A helical minibinder against a recombinational DNA repair protein

The starting design was an 84-residue minibinder that rested its second and third helices against a largely helical surface of a recombinational DNA repair protein. All structures and binding outcomes described here came from computational prediction, not from measurement.

Target sequence: MANQLSTYTHKQFFNAPTVQKAFDDVWKGAGTQFAVSILSVLQGSQSLKSASNKSIYAAAMKAAVLNLPIEPSLGRAYLVPYKGQAQFQLGYKGLIELAQRTIQKY

Starting design: SSKRYTFEEFMGLLQKIKDKALEKLAKKNKNNKSKIERILIIFEVFQEAVEKIFEEYEKKGKDKISEDIVIIFLKALASPIKNL

Co-folded model of the target and the binder:
Amino acid sequence: MANQLSTYTHKQFFNAPTVQKAFDDVWKGAGTQFAVSILSVLQGSQSLKSASNKSIYAAAMKAAVLNLPIEPSLGRAYLVPYKGQAQFQLGYKGLIELAQRTIQKY
Amino acid sequence: SSKRYTFEEFMGLLQKIKDKALEKLAKKNKNNKSKIERILIIFEVFQEAVEKIFEEYEKKGKDKISEDIVIIFLKALASPIKNL
């Protein structure tokens, strides 16, 4: 799926229903809004705009699986540029939030 | 606790937890391709996070991390695994 869509613009790719469904499958109810968040992050970073759809998708899927927002101001999960591609980076607030999800049940 | 962990010790611990999670999933559900993929993604994220922490410790001349940090990671890891 991601390889077949690698020639699309970022906007075309992340607005595709199949991509939004993939995010929704791992973060129920959030697929469309998460895709919008990805596009918003790309607008704020010229370095990330040059990254492939495949790398952005792979990095973003890591955040989606953890149900962590990627807005940089929230400090939970980041899409960061690395050698012209996107990488995932877990933020300190994200690590603490994940730990708190476990502690909050007790 | 005064226990400290090297990179190899912490990565070994993550690998053991990953193996147990995959084994448990195989016993519980026979057709689990998407859940297996999610486990692999979760552990890749946490292994990369451990690598990053030890990179920062190396800059300070440190090769071990406190058990308190390990416990935080283990608690953080438990949530996404439980939700599978």
């Amino acid at each position: 799926m991601a390889n077949q869509l690698s020639t699309y613009t970022h906007k075309q790719f992340f607005n595709a229903p199949t991509v939004q469904k993939a995010f929704d499958d791992v973060w129920k109810g959030a697929g469309t809004q998460f895709a919008v968040s990805i596009l918003s992050v790309l607008q704020g970073s010229q370095s990330l705009k040059s990254a492939s759809n495949k790398s952005i998708y792979a990095a973003a899927m890591k955040a989606a699986v953890l149900n962590l927002p990627i807005e940089p101001s929230l400090g939970r999960a980041y899409l960061v540029p690395y050698k012209g591609q996107a990488q995932f980076q877990l933020g300190y607030k994200g690590l603490i939030e994940l730990a708190q999800r476990t502690i909050q049940k007790y | 606790s005064s226990k400290r962990y090297t990179f190899e010790e912490f990565m070994g611990l993550l690998q053991k937890i990953k193996d147990k999670a995959l084994e448990k999933l195989a016993k519980k559900n026979k057709n689990n391709k998407s859940k297996i993929e999610r486990i692999l993604i979760i552990f890749e994220v946490f292994q990369e996070a451990v690598e990053k922490i030890f990179e920062e410790y190396e800059k300070k001349g440190k090769d071990k991390i406190s058990e308190d940090i390990v416990i935080i990671f283990l608690k953080a890891l438990a949530s996404p695994i439980k939700n599978l």

The binder's second helix ran from target Val26 and Val65 past target Lys62 to a strand bearing Phe88, Gln89 and Leu90. Its third helix lay mainly along the target helix running from Leu95 to Ile103. Each step below was applied to the working design, the best found up to that point, and compared with it.

The first step, R38M+A76T, was predicted to be severely damaging, and no reliable bound arrangement emerged. Binder Arg38 had lain against target Val26 and Val65, while Ala76 nestled among target Leu95, Leu98 and Ala99. A branched threonine may have crowded that hydrophobic patch, although the removal of Arg38's charge could also have mattered.

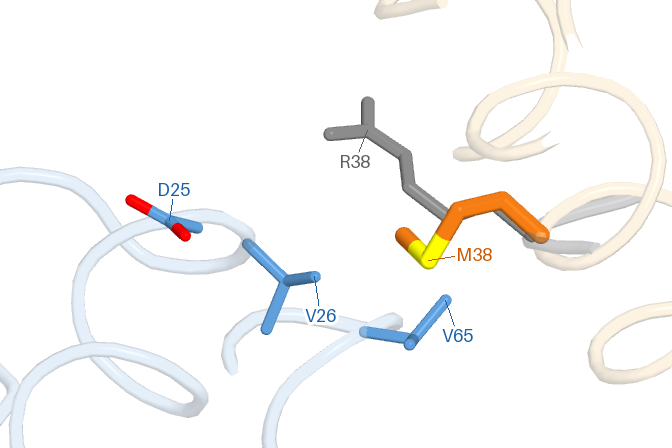
R38M laid onto the earlier pose near target Asp25, Val26 and Val65, with the old side chain gray, the new one orange and target residues blue. Each close-up shows one of several predicted models, with close polar atoms joined by dashes; a bond that most other predictions lack is treated as absent in the text.

E44A+I72V+F73L scored far below the working design and could not be placed with confidence. Binder Glu44 had formed a salt bridge with target Lys62, and Ile72 and Phe73 had covered target Leu95. All three side chains shrank, so both charge pairing and hydrophobic cover probably suffered.

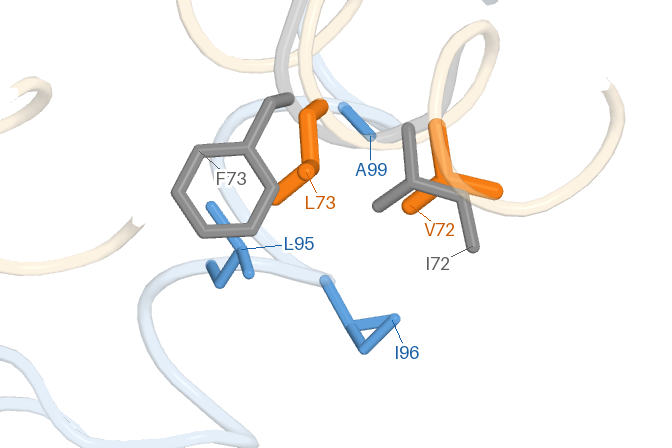
I72V and F73L beside target Leu95, Ile96 and Ala99.

K52T+A76N brought a large predicted loss, leaving the binding mode uncertain. Threonine was probably too short to reach target Gln89 as binder Lys52 had. Asparagine put a larger, polar group where Ala76 had met target Leu95 and Leu98, again suggesting little room there.

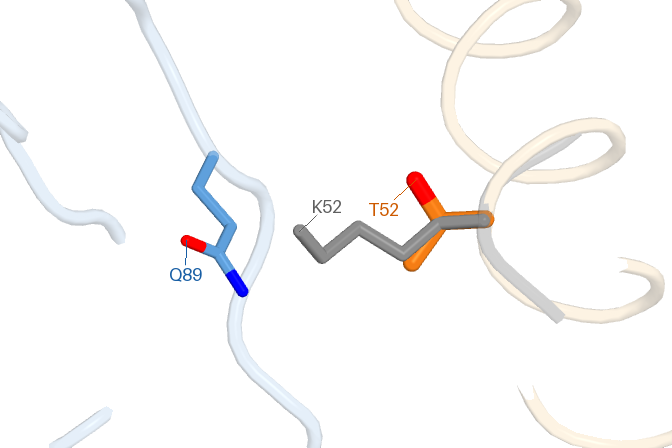
K52T laid onto the earlier pose beside target Gln89.

With K52R+S66P, predicted binding was stronger, and both mutations entered the working design. Arg52, in the second helix, lay against target Gln89 just as lysine had, while binder loop position 66 made no lasting contact before or after. The broader arginine tip may have suited the glutamine, or proline may have stiffened the loop, but the contacts did not settle the matter.

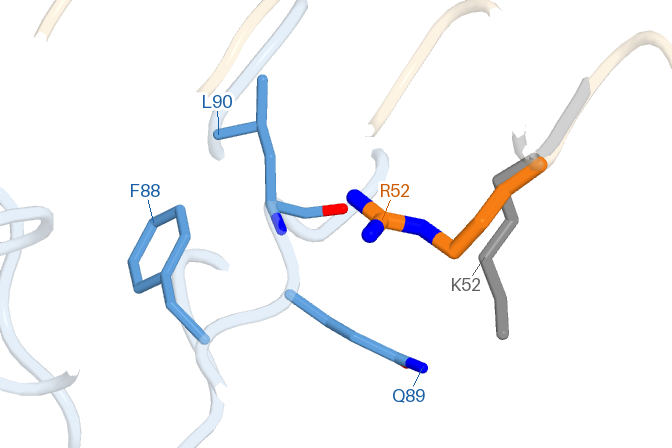
K52R beside target Phe88, Gln89 and Leu90.

The predicted effect of E44R+V45I+I72E was strongly negative, with no trustworthy complex. Arginine set a positive charge where binder Glu44 had paired with target Lys62, and glutamate put a charge where Ile72 had touched target Leu95. Either could have masked the effect of enlarging Val45, which had sat against target Lys62 and Phe88.

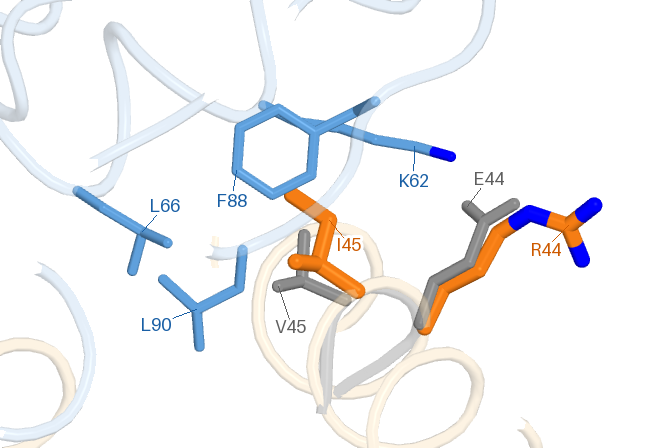
V45I and E44R laid onto the earlier pose near target Lys62, Leu66, Phe88 and Leu90.

I41V+I42M+E48L was also predicted to be highly damaging and did not dock convincingly. Binder Ile41 and Ile42 had covered target Val65, with Ile41 also touching target Lys62. Their replacements kept the hydrophobic character but altered the shape, and leucine could not reproduce Glu48's salt bridge to that lysine.

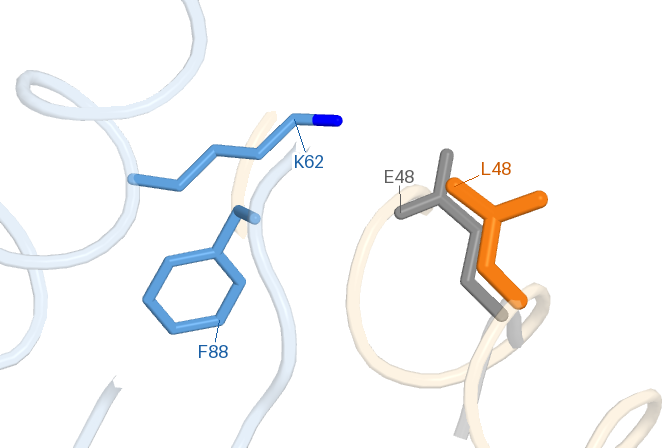
E48L laid onto the earlier pose near target Lys62 and Phe88.

R38K+K75N was predicted to be tolerated, scoring about level, and was not adopted. Binder Lys38 kept the arginine's contact with target Val26 and also touched Val65. Asn75 gave up the lysine's contact with target Ile103 but retained Ala99 and the hydrogen bond to Thr102. That bond involved the backbone, which probably explained why it survived a change of side chain.

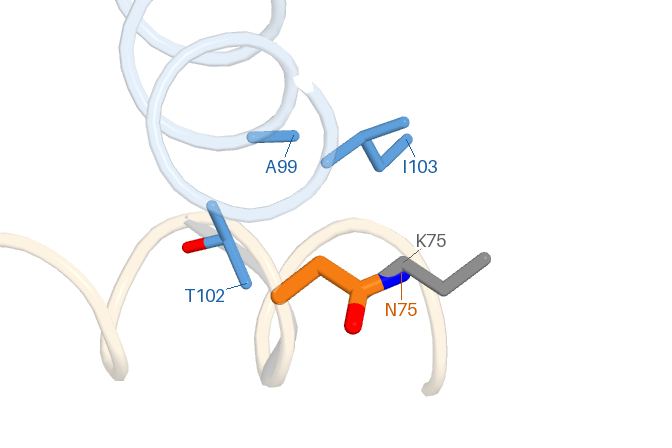
K75N beside target Ala99, Thr102 and Ile103.

A large predicted loss followed F46I+E48V+A78M, whose placement was unreliable. Binder Phe46 had rested on target Leu98, and Ala78 on target Thr102. Losing the aromatic ring or Glu48's salt bridge to target Lys62 offered a plausible cause, while methionine's part remained unknown.

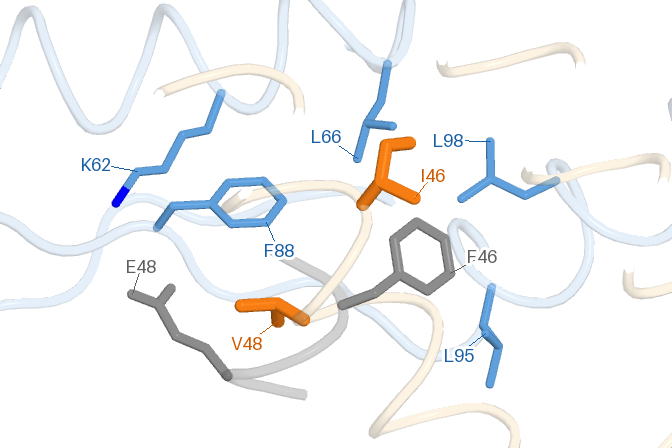
E48V and F46I near target Lys62, Leu66, Phe88, Leu95 and Leu98.

E44W+V45D scored far below the working design and yielded no credible complex. Tryptophan removed binder Glu44's pairing with target Lys62. Aspartate offered an acid nearby, but in place of Val45, where burying a charge against target Phe88 was likely to be costly.

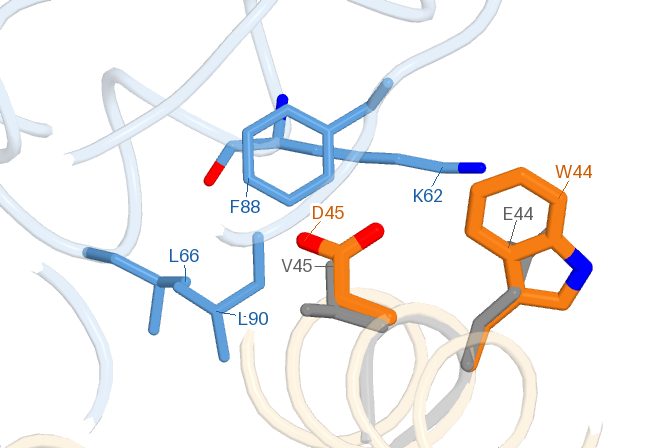
V45D and E44W laid onto the earlier pose near target Lys62, Leu66, Phe88 and Leu90.

A49E+K75N left predicted binding essentially unchanged and was set aside. Binder Glu49 reached target Leu90, whereas alanine had made no stable contact, but Arg52 let go of target Gln89. These changes may have offset each other. Asn75 again kept target Ala99 and Thr102 while losing Ile103.

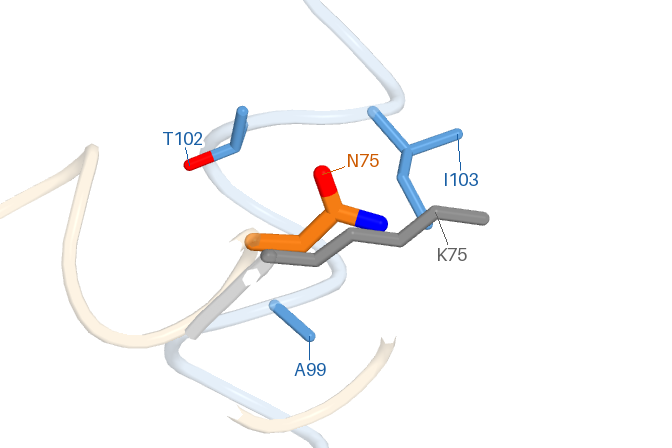
K75N near target Ala99, Thr102 and Ile103.

For E44D+R52F+A78V, predicted binding was much weaker. Binder Asp44 kept the negative charge yet lost hold of target Lys62, suggesting that glutamate's extra length mattered. Phe52 only grazed target Gln89, where arginine had packed, and Val78 preserved alanine's contact with target Thr102.

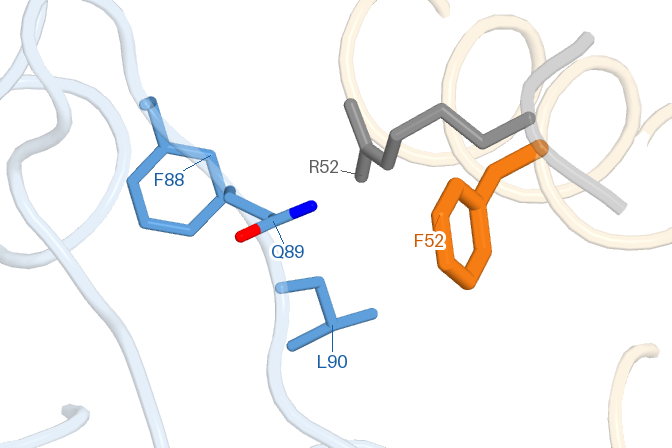
R52F beside target Phe88, Gln89 and Leu90.

R52E+A78G had a strongly negative predicted effect. Binder Glu52 still lay against target Gln89, but Gly78 hardly reached target Thr102, and Glu44 stopped packing against target Lys62. The charge reversal may have shifted the second helix, or the flexibility of glycine may have loosened the third.

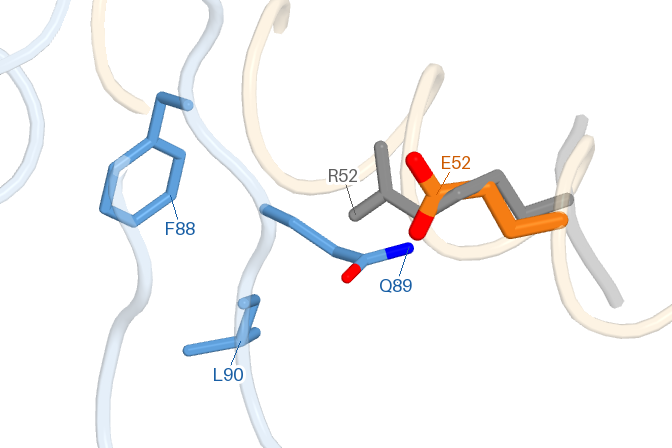
R52E beside target Phe88, Gln89 and Leu90.

V45N+K82W was predicted to be very damaging, and no dependable binding mode was found. Tryptophan removed the like-charge pairing of binder Lys82 with target Lys105, though it added considerable bulk. Any benefit may have been outweighed by placing a polar amide where Val45 had met target Phe88 and Lys62.

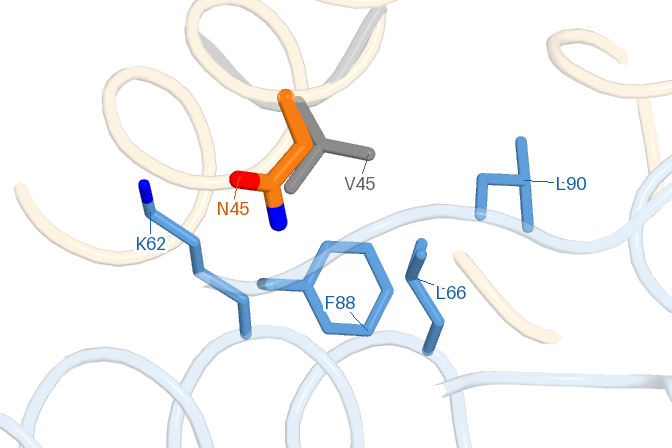
V45N laid onto the earlier pose near target Lys62, Leu66, Phe88 and Leu90.

F73Y+K75N+A78L produced a predicted gain, and all three mutations were carried forward. Binder Tyr73 kept an aromatic ring on target Leu95, Asn75 behaved as before, and Leu78 only brushed target Thr102, where alanine had packed. Elsewhere, binder Phe46 gained contact with target Leu90 and Ser79 with target Leu98, hinting that the helices had settled slightly differently. K75N had twice appeared in neutral steps, so the other mutations were the likelier contributors, but neither was tested alone.

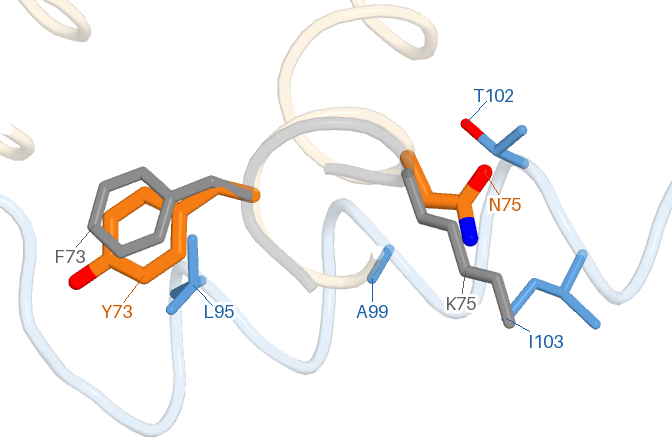
K75N and F73Y near target Leu95, Ala99, Thr102 and Ile103.

R38K+I72N+P80R scored far below the new working design and could not be positioned reliably. Binder Lys38, near target Val26, had been tolerated earlier, which directed suspicion to the others. Asparagine replaced Ile72's hydrophobic contact with target Leu95, and arginine put a long, charged chain where compact Pro80 had met target Leu66.

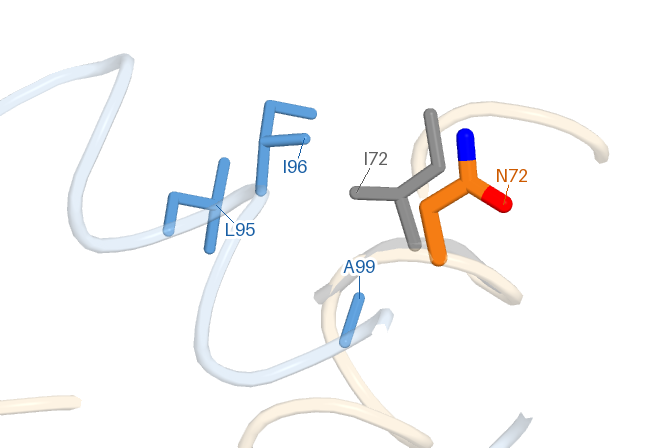
I72N laid onto the earlier pose near target Leu95, Ile96 and Ala99.

F46I+R52K+Y73F led to a large predicted loss and an unresolved binding mode. Two mutations restored starting residues, binder Lys52 and Phe73, which had once sat against target Gln89 and Leu95 respectively. The likeliest cause was therefore the loss of Phe46's ring from target Leu90, although the reversions may have added to it.

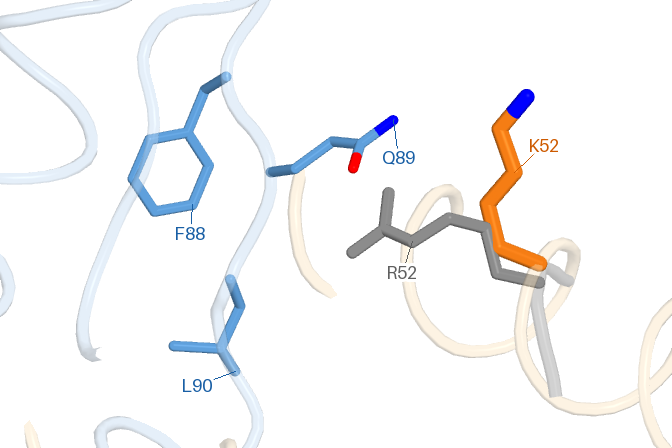
R52K laid onto the earlier pose near target Phe88, Gln89 and Leu90.

Predicted binding was far weaker with G12D+K30G+F46M. Binder positions 12, in the first helix, and 30, in a loop, stayed clear of the target. Met46 merely skimmed target Leu95, whereas phenylalanine had packed against Leu90. Binder Val45 gained target Leu66, but Glu44 lost its packing on target Lys62 and Ser79 lost target Leu98. The ring may have supported both helices, though the distant mutations could have disturbed the fold.

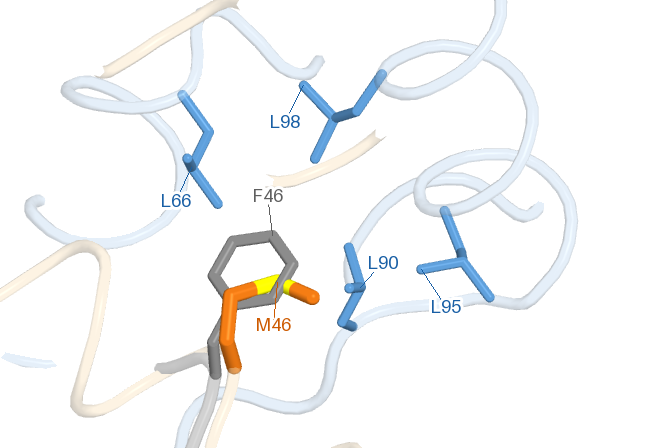
F46M near target Leu66, Leu90, Leu95 and Leu98.

R38M+R52P+S79R was predicted to be severely damaging, with no convincing fit. Binder Arg38 had touched target Val26, and Arg52 target Gln89. Proline probably distorted the second helix, while arginine may have been too large for the site where Ser79 had met target Leu98 and made a backbone hydrogen bond to Thr102.

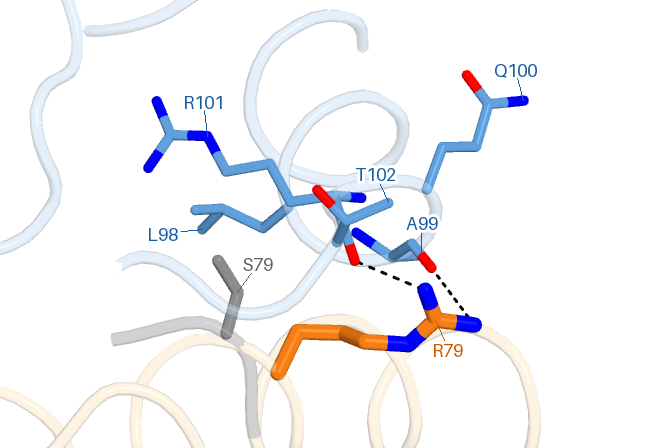
S79R near target Leu98, Ala99, Arg101 and Thr102.

R52H+Y73D+K82D gave a large predicted loss and no settled placement. Binder Lys82 had only grazed target Thr102, Lys105 and Tyr106, and an acid there might have complemented Lys105. However, histidine shortened the reach toward target Gln89, and aspartate replaced Tyr73's ring with a charge beside target Leu95, probably the costlier change.

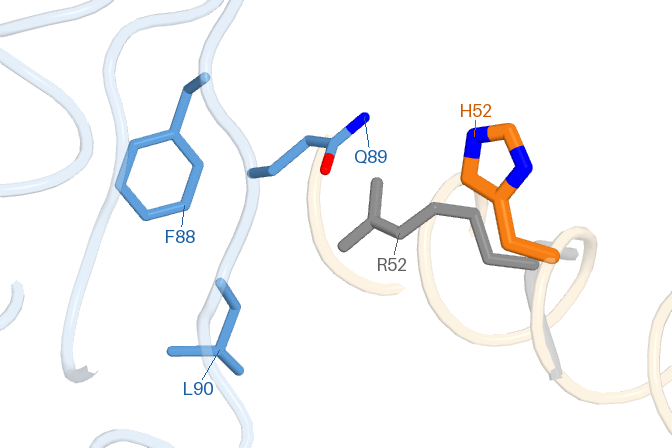
R52H laid onto the earlier pose near target Phe88, Gln89 and Leu90.

The best design overall carried K52R+S66P+F73Y+K75N+A78L. It scored above the starting design, and its interface was predicted with confidence.

Final design: SSKRYTFEEFMGLLQKIKDKALEKLAKKNKNNKSKIERILIIFEVFQEAVERIFEEYEKKGKDKIPEDIVIIYLNALLSPIKNL

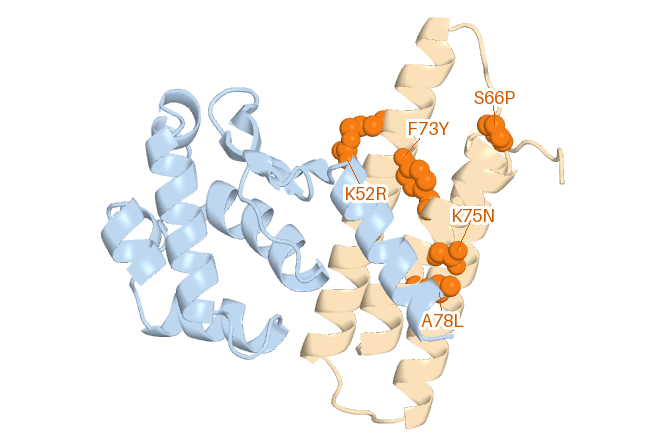
The whole final complex, with the target pale blue, the binder pale orange and side chains that differ from the start as orange spheres.

Because mutations always came in groups, the preferences of single positions remained inferences. On the binder's second helix, the predictions favored glutamates at 44 and 48 to pair with target Lys62, surrounded by hydrophobic residues: Ile41 and Ile42 on target Val65, Val45 on Phe88, and an aromatic Phe46 toward Leu90. Long, basic side chains suited position 38, by target Val26, and position 52, by target Gln89.

On the third helix, they favored Ile72 and an aromatic residue at 73 over target Leu95, small residues at 76 and 79 against target Leu98, and Pro80 on target Leu66. Positions 75 and 79 made backbone hydrogen bonds to target Thr102, with either lysine or asparagine acceptable at 75. The changes to avoid, according to the predictions, were removing or shortening the acids around target Lys62, replacing the rings at 46 and 73 with nonaromatic residues, enlarging Ala76, and putting polar or charged groups at 45 or 72.